Binder design against an Attini Tudor domain-containing protein

A phenylalanine exposed on a helix marked this site, with leucines beside it and strands and loops along one edge. The target was a Tudor domain-containing protein from Attini, possibly a single domain of it, and the binder was a 63-residue minibinder. All structures were modelled, and every effect on binding given here comes from calculation rather than experiment.

Target sequence: MAVRVVKVDSSTMFWVQLKTGSEDLQDLLEELTRRMTRRGHMLHHPDHIVVGELVAIHENRGWQRGIITDVNGDGTVAISLRDWGCNVERRLFEVYILEDRFCQLKWQGIPCRLAHTAPFSGPSWPRKARDLTRFLINQQEGRMSILRTIKNEAALIKLEIRSGGDAREYHQIDMKETLIILGYAQQ

Starting binder: MDEEIRKAKALVKLFNKRLKDYKKAIDDSDDDDDDDFVLLIQFTSMYNNLKKLLAQLQRKRRS

Computed backbone of the complex, before any changes:
Amino acid sequence: MAVRVVKVDSSTMFWVQLKTGSEDLQDLLEELTRRMTRRGHMLHHPDHIVVGELVAIHENRGWQRGIITDVNGDGTVAISLRDWGCNVERRLFEVYILEDRFCQLKWQGIPCRLAHTAPFSGPSWPRKARDLTRFLINQQEGRMSILRTIKNEAALIKLEIRSGGDAREYHQIDMKETLIILGYAQQ
Amino acid sequence: MDEEIRKAKALVKLFNKRLKDYKKAIDDSDDDDDDDFVLLIQFTSMYNNLKKLLAQLQRKRRS
């Protein structure tokens, strides 16, 4: 299935969006932005700021939907933008009600873990391996094969990236094999 | 054709493209971050090592 990598957390953990869902997300976010910028209306804050509350916030060039993941004692909250795999912090006055109509689309961000791939040595990936992974796949298109889903966490996947060229042959590059070839991973 | 040579060739092409894109992004940015140059040196070294690996595989196949 065709995907775009939207966030890289480590050499084996990243977020993708399905290419087939890109128009639905764009339409939702444009409508949300129109609703939140409607002239002559006051925006409303949630009655209750609790973990799990769905909210609207302004982020980057538009309005985004998110879910509160932590309520800090200093008047800030942690918010997960699950369409993108991003986490942000906001003050309470920056957080608004997300109307039910914007909650109907499933979260477009898919958390992924690269299957059968472990660091070459030790329990964690060195910084160079993460930097390499971001260098190769961040904000790039690829093909995902789902091996299974890990309940309430991530999809366990094979990821392939095209090497490019307009020749009749397209070379797909397996991300696990790349990490192994460069000495960062083992099977 | 040897599968290992095919995979190494494809990876060399990908690395070359990512390096060109990375160099262009650094040149287009006015942010002179020393970390960008450290990463450029690191990725260039990885690319050169990958090319050496490909050459070794090609020599081994001929012998």

That phenylalanine, target F135, was surrounded by F15, R18, L19 and Y22 from the binder's first helix and F43 from its second. Each design was made from and compared with the reference, the best design up to that point.

The first design combined K7->R and R18->F. Binder K7 had formed a salt bridge with target E177, while R18 lay against target F135 and L136 and hydrogen-bonded to Q140 and the L136 backbone. The pair was predicted to impair binding severely, and no reliable pose emerged. Phenylalanine cannot make those hydrogen bonds, a plausible cause, though K7->R may have contributed.

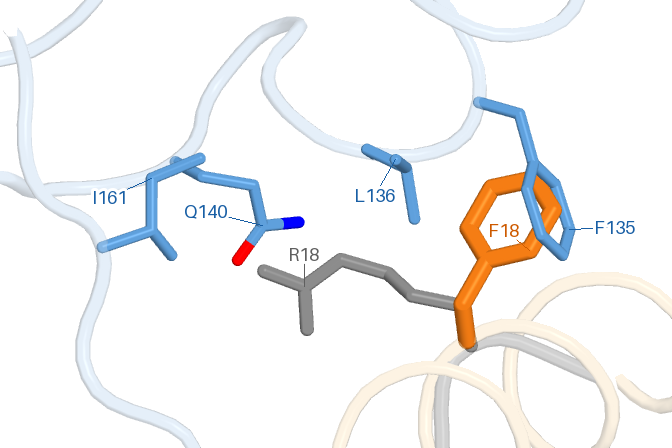
R18->F near target F135, L136 and Q140, overlaid on the earlier pose, with the old side chain gray, the new one orange and target residues blue. In every panel, a dashed line is a polar contact in that particular model; the discussion ignores those that don't recur across predictions.

L11->M and F43->V changed a leucine resting on target T178 and a ring touching target D131, L132 and F135. This design was predicted to bind worse. Its placement was uncertain, so neither edit could be singled out.

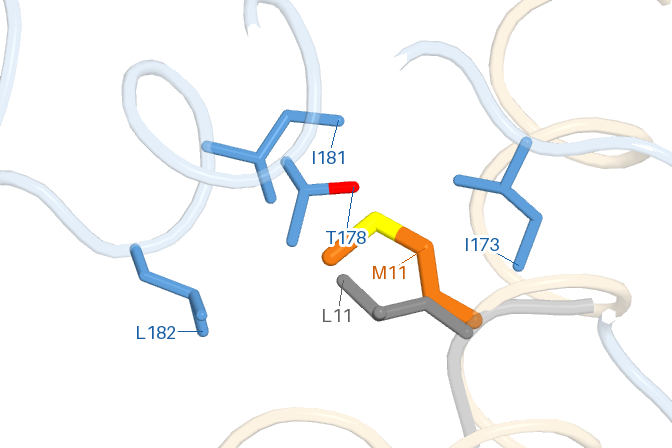
L11->M with target I173, T178, I181 and L182.

D27->A replaced a first-helix aspartate that had no lasting contact with the target. Predicted binding was essentially unchanged, and the edit was not kept. The alanine also stayed clear of the target, so this charge probably mattered little.

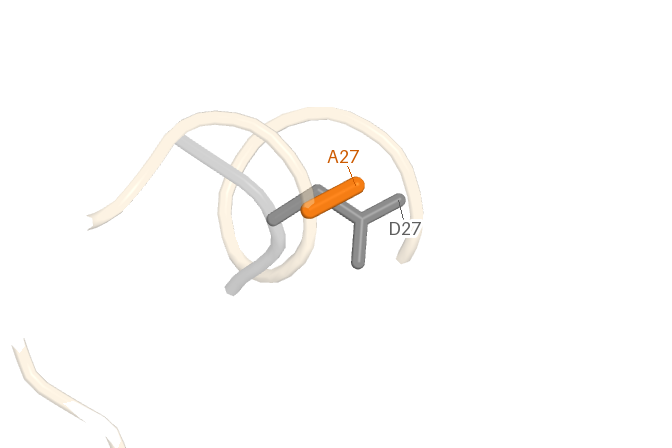
D27->A, with no target residue near enough to draw.

F43->A, made alone, removed the ring that lay against target D131, L132 and F135. It was predicted to improve binding and became the reference. A43 touched only F135, and binder F15 lost target L132, but binder L39 gained F135 and M46 gained target L182. The small side chain seems to have let the second helix settle more closely, bringing its neighbours into play.

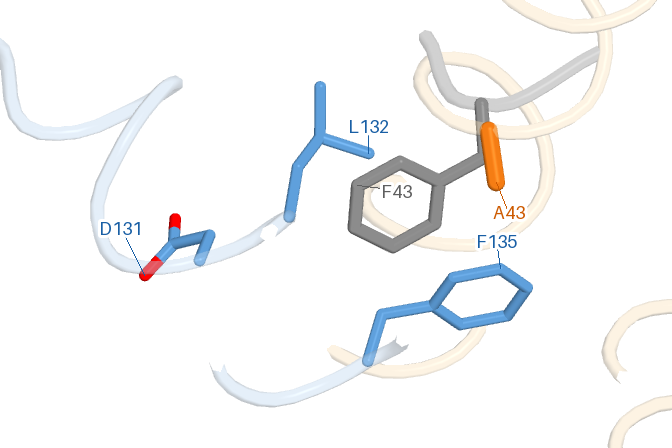
F43->A with target D131, L132 and F135.

A43->L then put a branched side chain in place of the alanine beside target F135. The design came out far behind in the prediction. L43 still met F135, and binder F15 regained target L132, but F15 lost L136 and L182, and binder L39 lost target D131. Leucine apparently shifted the surrounding packing, despite being chemically suited to an aromatic neighbour.

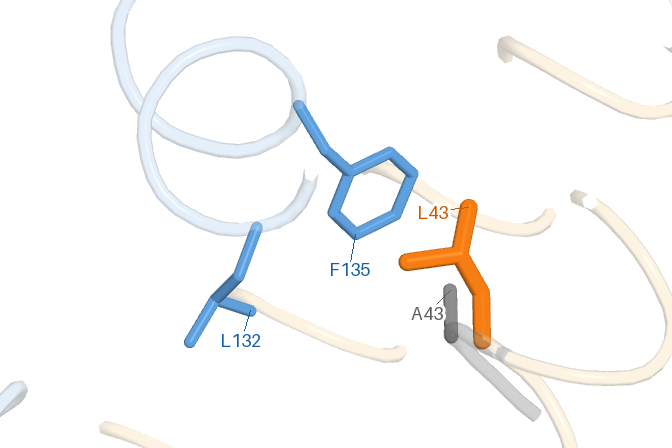
A43->L with target L132 and F135.

Q42->A shortened a second-helix glutamine that leaned on target K128. The edit was predicted to weaken binding. Alanine no longer reached K128 and only grazed L132, suggesting that the longer polar side chain had usefully covered this edge of the site.

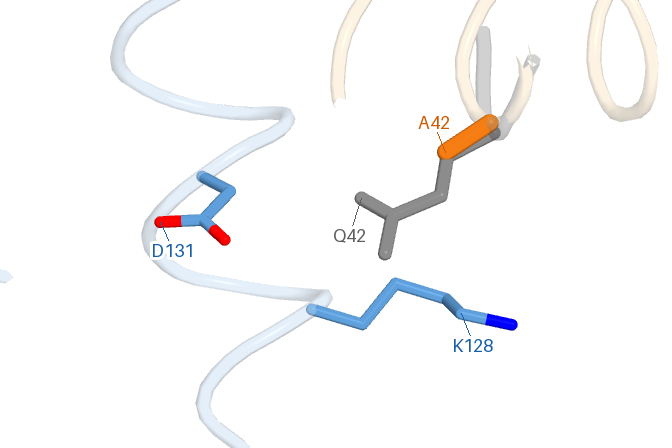
Q42->A with target K128 and D131.

K13->D and Y22->L came together in the first helix, where the lysine had brushed target E169 and H171 and the tyrosine had rested on target F135. The design was predicted to bind better, and both edits were carried forward. D13 lightly touched target S163, while L22 kept the F135 contact. Leucine may have fitted the ring more comfortably, but the contacts did not explain the gain or assign it to either edit.

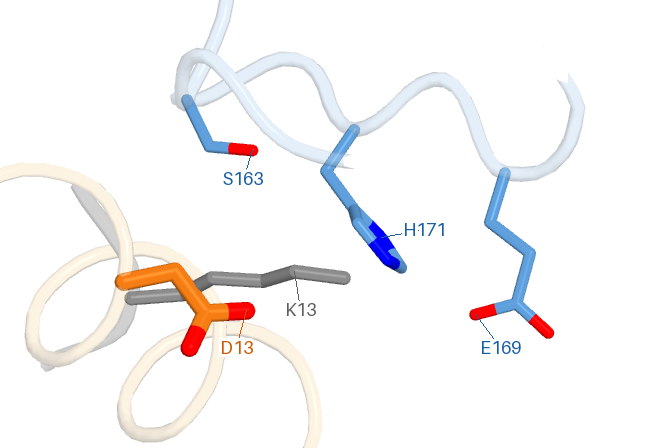
K13->D with target S163, E169 and H171.

K20->P altered a first-helix lysine with no persistent target contact. It fell behind the reference in the prediction. The proline stayed off the target too, yet binder R18 lost its hydrogen bonds and L14 lost target I173. New contacts, from binder D13 to target S163 and hydrogen bonds from K17 to target Q140 and the R162 backbone, did not compensate. Proline lacks the backbone NH that a helix relies on, and probably distorted this stretch.

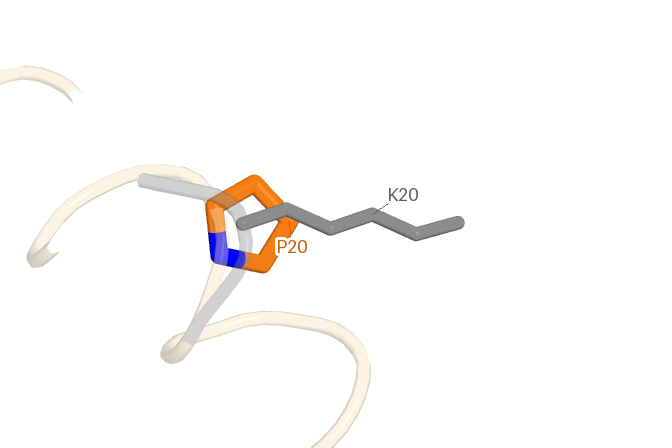
K20->P, with no target residue within drawing range.

A43->K placed a long, charged side chain where alanine met target F135. A large loss of binding was predicted. K43 still touched F135, but binder L39 lost that ring, and M46 and L50 both lost target L182. As with leucine, the likely trouble was a side chain that kept its neighbours from their best packing.

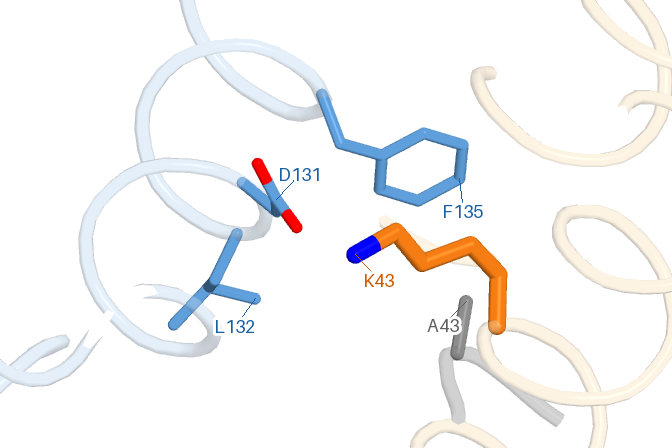
A43->K with target D131, L132 and F135.

R18->Y exchanged the arginine that lay along target F135 and hydrogen-bonded to Q140 and the L136 backbone. The edit was predicted to weaken binding sharply, and the model could not place the binder with confidence. As a lone edit, it showed how much the prediction depended on this position. Tyrosine's rigid ring and single hydroxyl presumably could not reproduce the reach and hydrogen bonding of arginine.

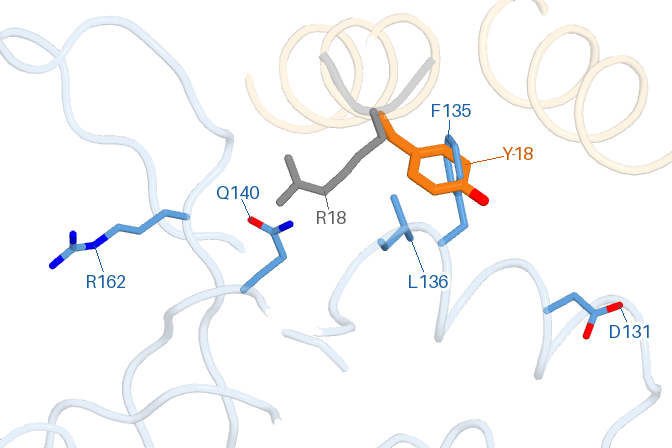
R18->Y overlaid on the earlier pose, with target F135, L136, Q140 and R162.

L11->F was paired with D35->N. In the reference, the leucine sat among target I173, T178 and I181, and the second-helix aspartate formed a salt bridge with target R127. The design was predicted to bind much worse and had no dependable pose. Crowding by the ring, loss of the charge pair, or both could have been responsible.

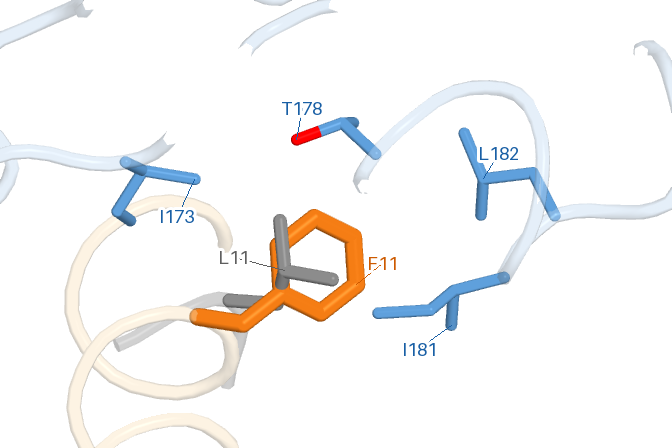
L11->F with target I173, T178, I181 and L182.

R18->M and A43->W changed two residues flanking target F135, the arginine also being hydrogen-bonded to Q140 and the L136 backbone. Together they were predicted to impair binding heavily, leaving the binding mode unresolved. Methionine has no side-chain hydrogen-bond donor and tryptophan is far bulkier than alanine. Either fitted the earlier results at its position, though their shares were unknown.

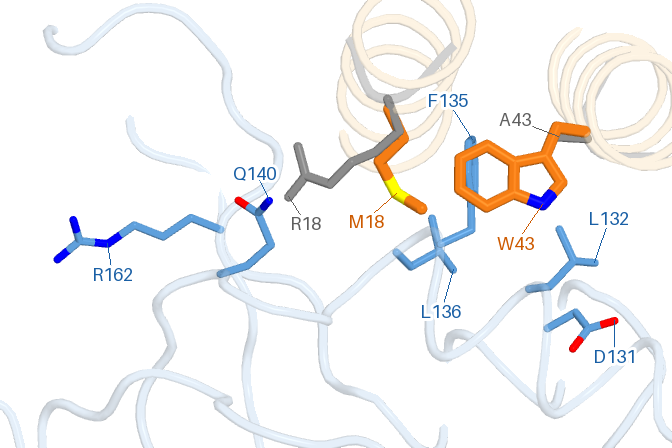
R18->M and A43->W overlaid on the earlier pose, with target L132, F135, L136 and Q140.

D13->Q removed the charge from a residue that only skimmed target S163. The design came out level in the prediction, and D13 stayed. Glutamine made glancing contact with S163 and H171. This suggested that the earlier gain from K13->D with Y22->L had not required a negative charge here.

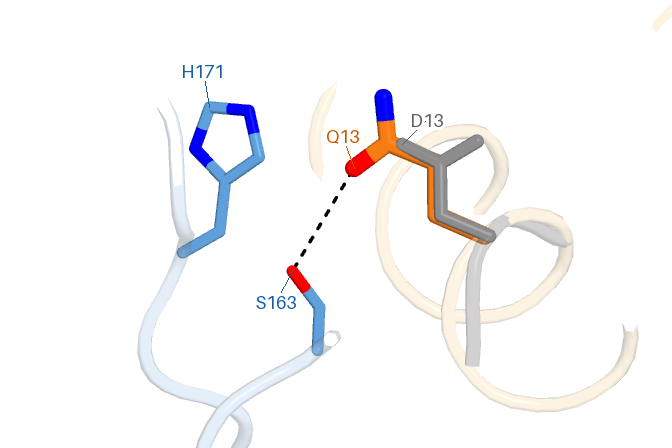
D13->Q with target S163 and H171.

L14->E and F15->V changed adjacent hydrophobic residues of the first helix. L14 had touched target L136, I161, S163 and I173, and F15 had touched F135, L136 and L182. Predicted binding was far weaker, with no trustworthy pose. Burying a carboxylate and shrinking a central ring could each have been costly, and the pair did not separate them.

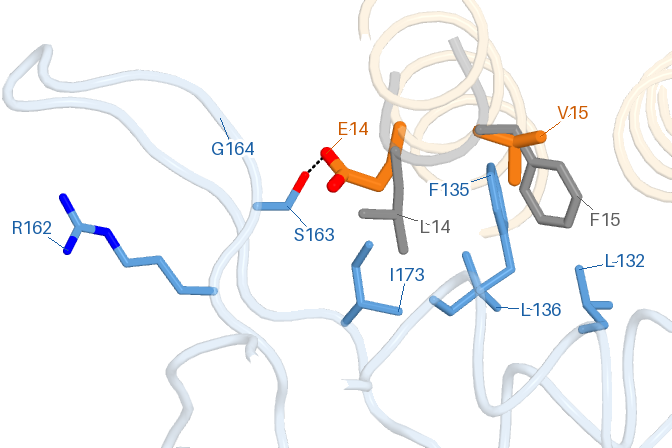
L14->E and F15->V with target F135, L136, S163 and I173.

A10->N and K17->E edited an alanine next to target I173 and a lysine lying against the target loop at G164. The pair was predicted to strengthen binding and became the reference. N10 touched H171 as well as I173, and E17 hydrogen-bonded to the G164 backbone. Asparagine's extra reach and a carboxylate able to accept a backbone hydrogen bond may both have suited this polar edge, but neither edit was tried alone.

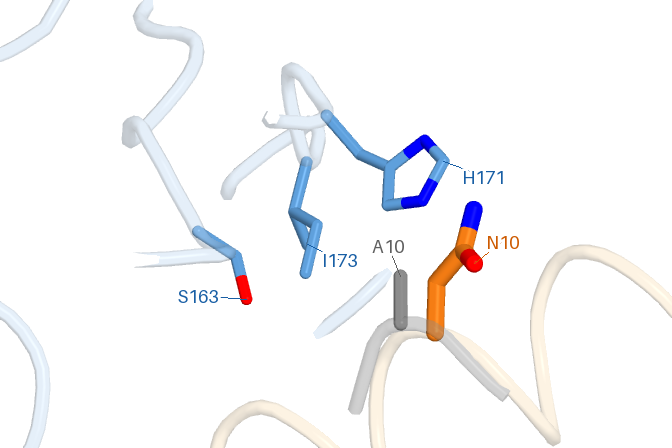
A10->N with target S163, H171 and I173.

That design was the best overall. It carried A10->N, K13->D, K17->E, Y22->L and F43->A, had a confidently modelled interface, and was predicted to bind far better than the start.

Final binder: MDEEIRKAKNLVDLFNERLKDLKKAIDDSDDDDDDDFVLLIQATSMYNNLKKLLAQLQRKRRS

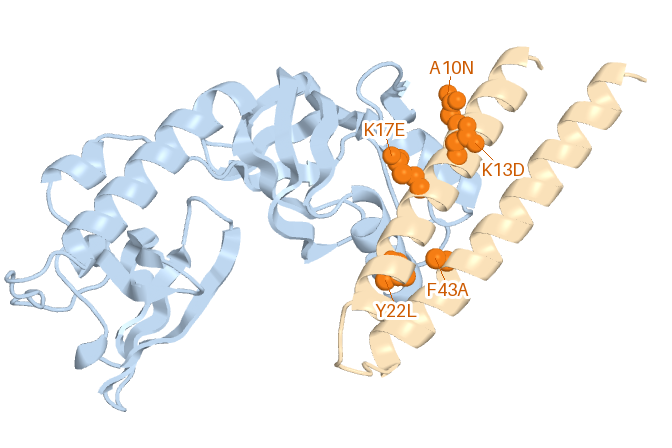
The final complex, with the target pale blue, the binder pale orange and side chains that differ from the start as orange spheres.

The predictions favored a hydrophobic centre, with binder F15, L19, L22 and L39 around target F135, L11 against T178 and I181, L14 against L136 and I173, and M46 and L50 against L182. Evidence for keeping L11, L14 and F15 came only from their contacts and paired edits. The clearest preferences were arginine at binder position 18, hydrogen-bonded to target Q140 and the L136 backbone, and alanine at 43, leaving room for its neighbours.

Around that centre, the favored design had polar side chains, with K7 pairing with target E177, N10 beside H171, E17 at the G164 backbone and Q42 along K128. Binder positions 13 and 27 tolerated the single edits tried. The predictions argued against replacing R18, enlarging A43, trimming Q42 or putting proline into the first helix, even at a position that did not touch the target.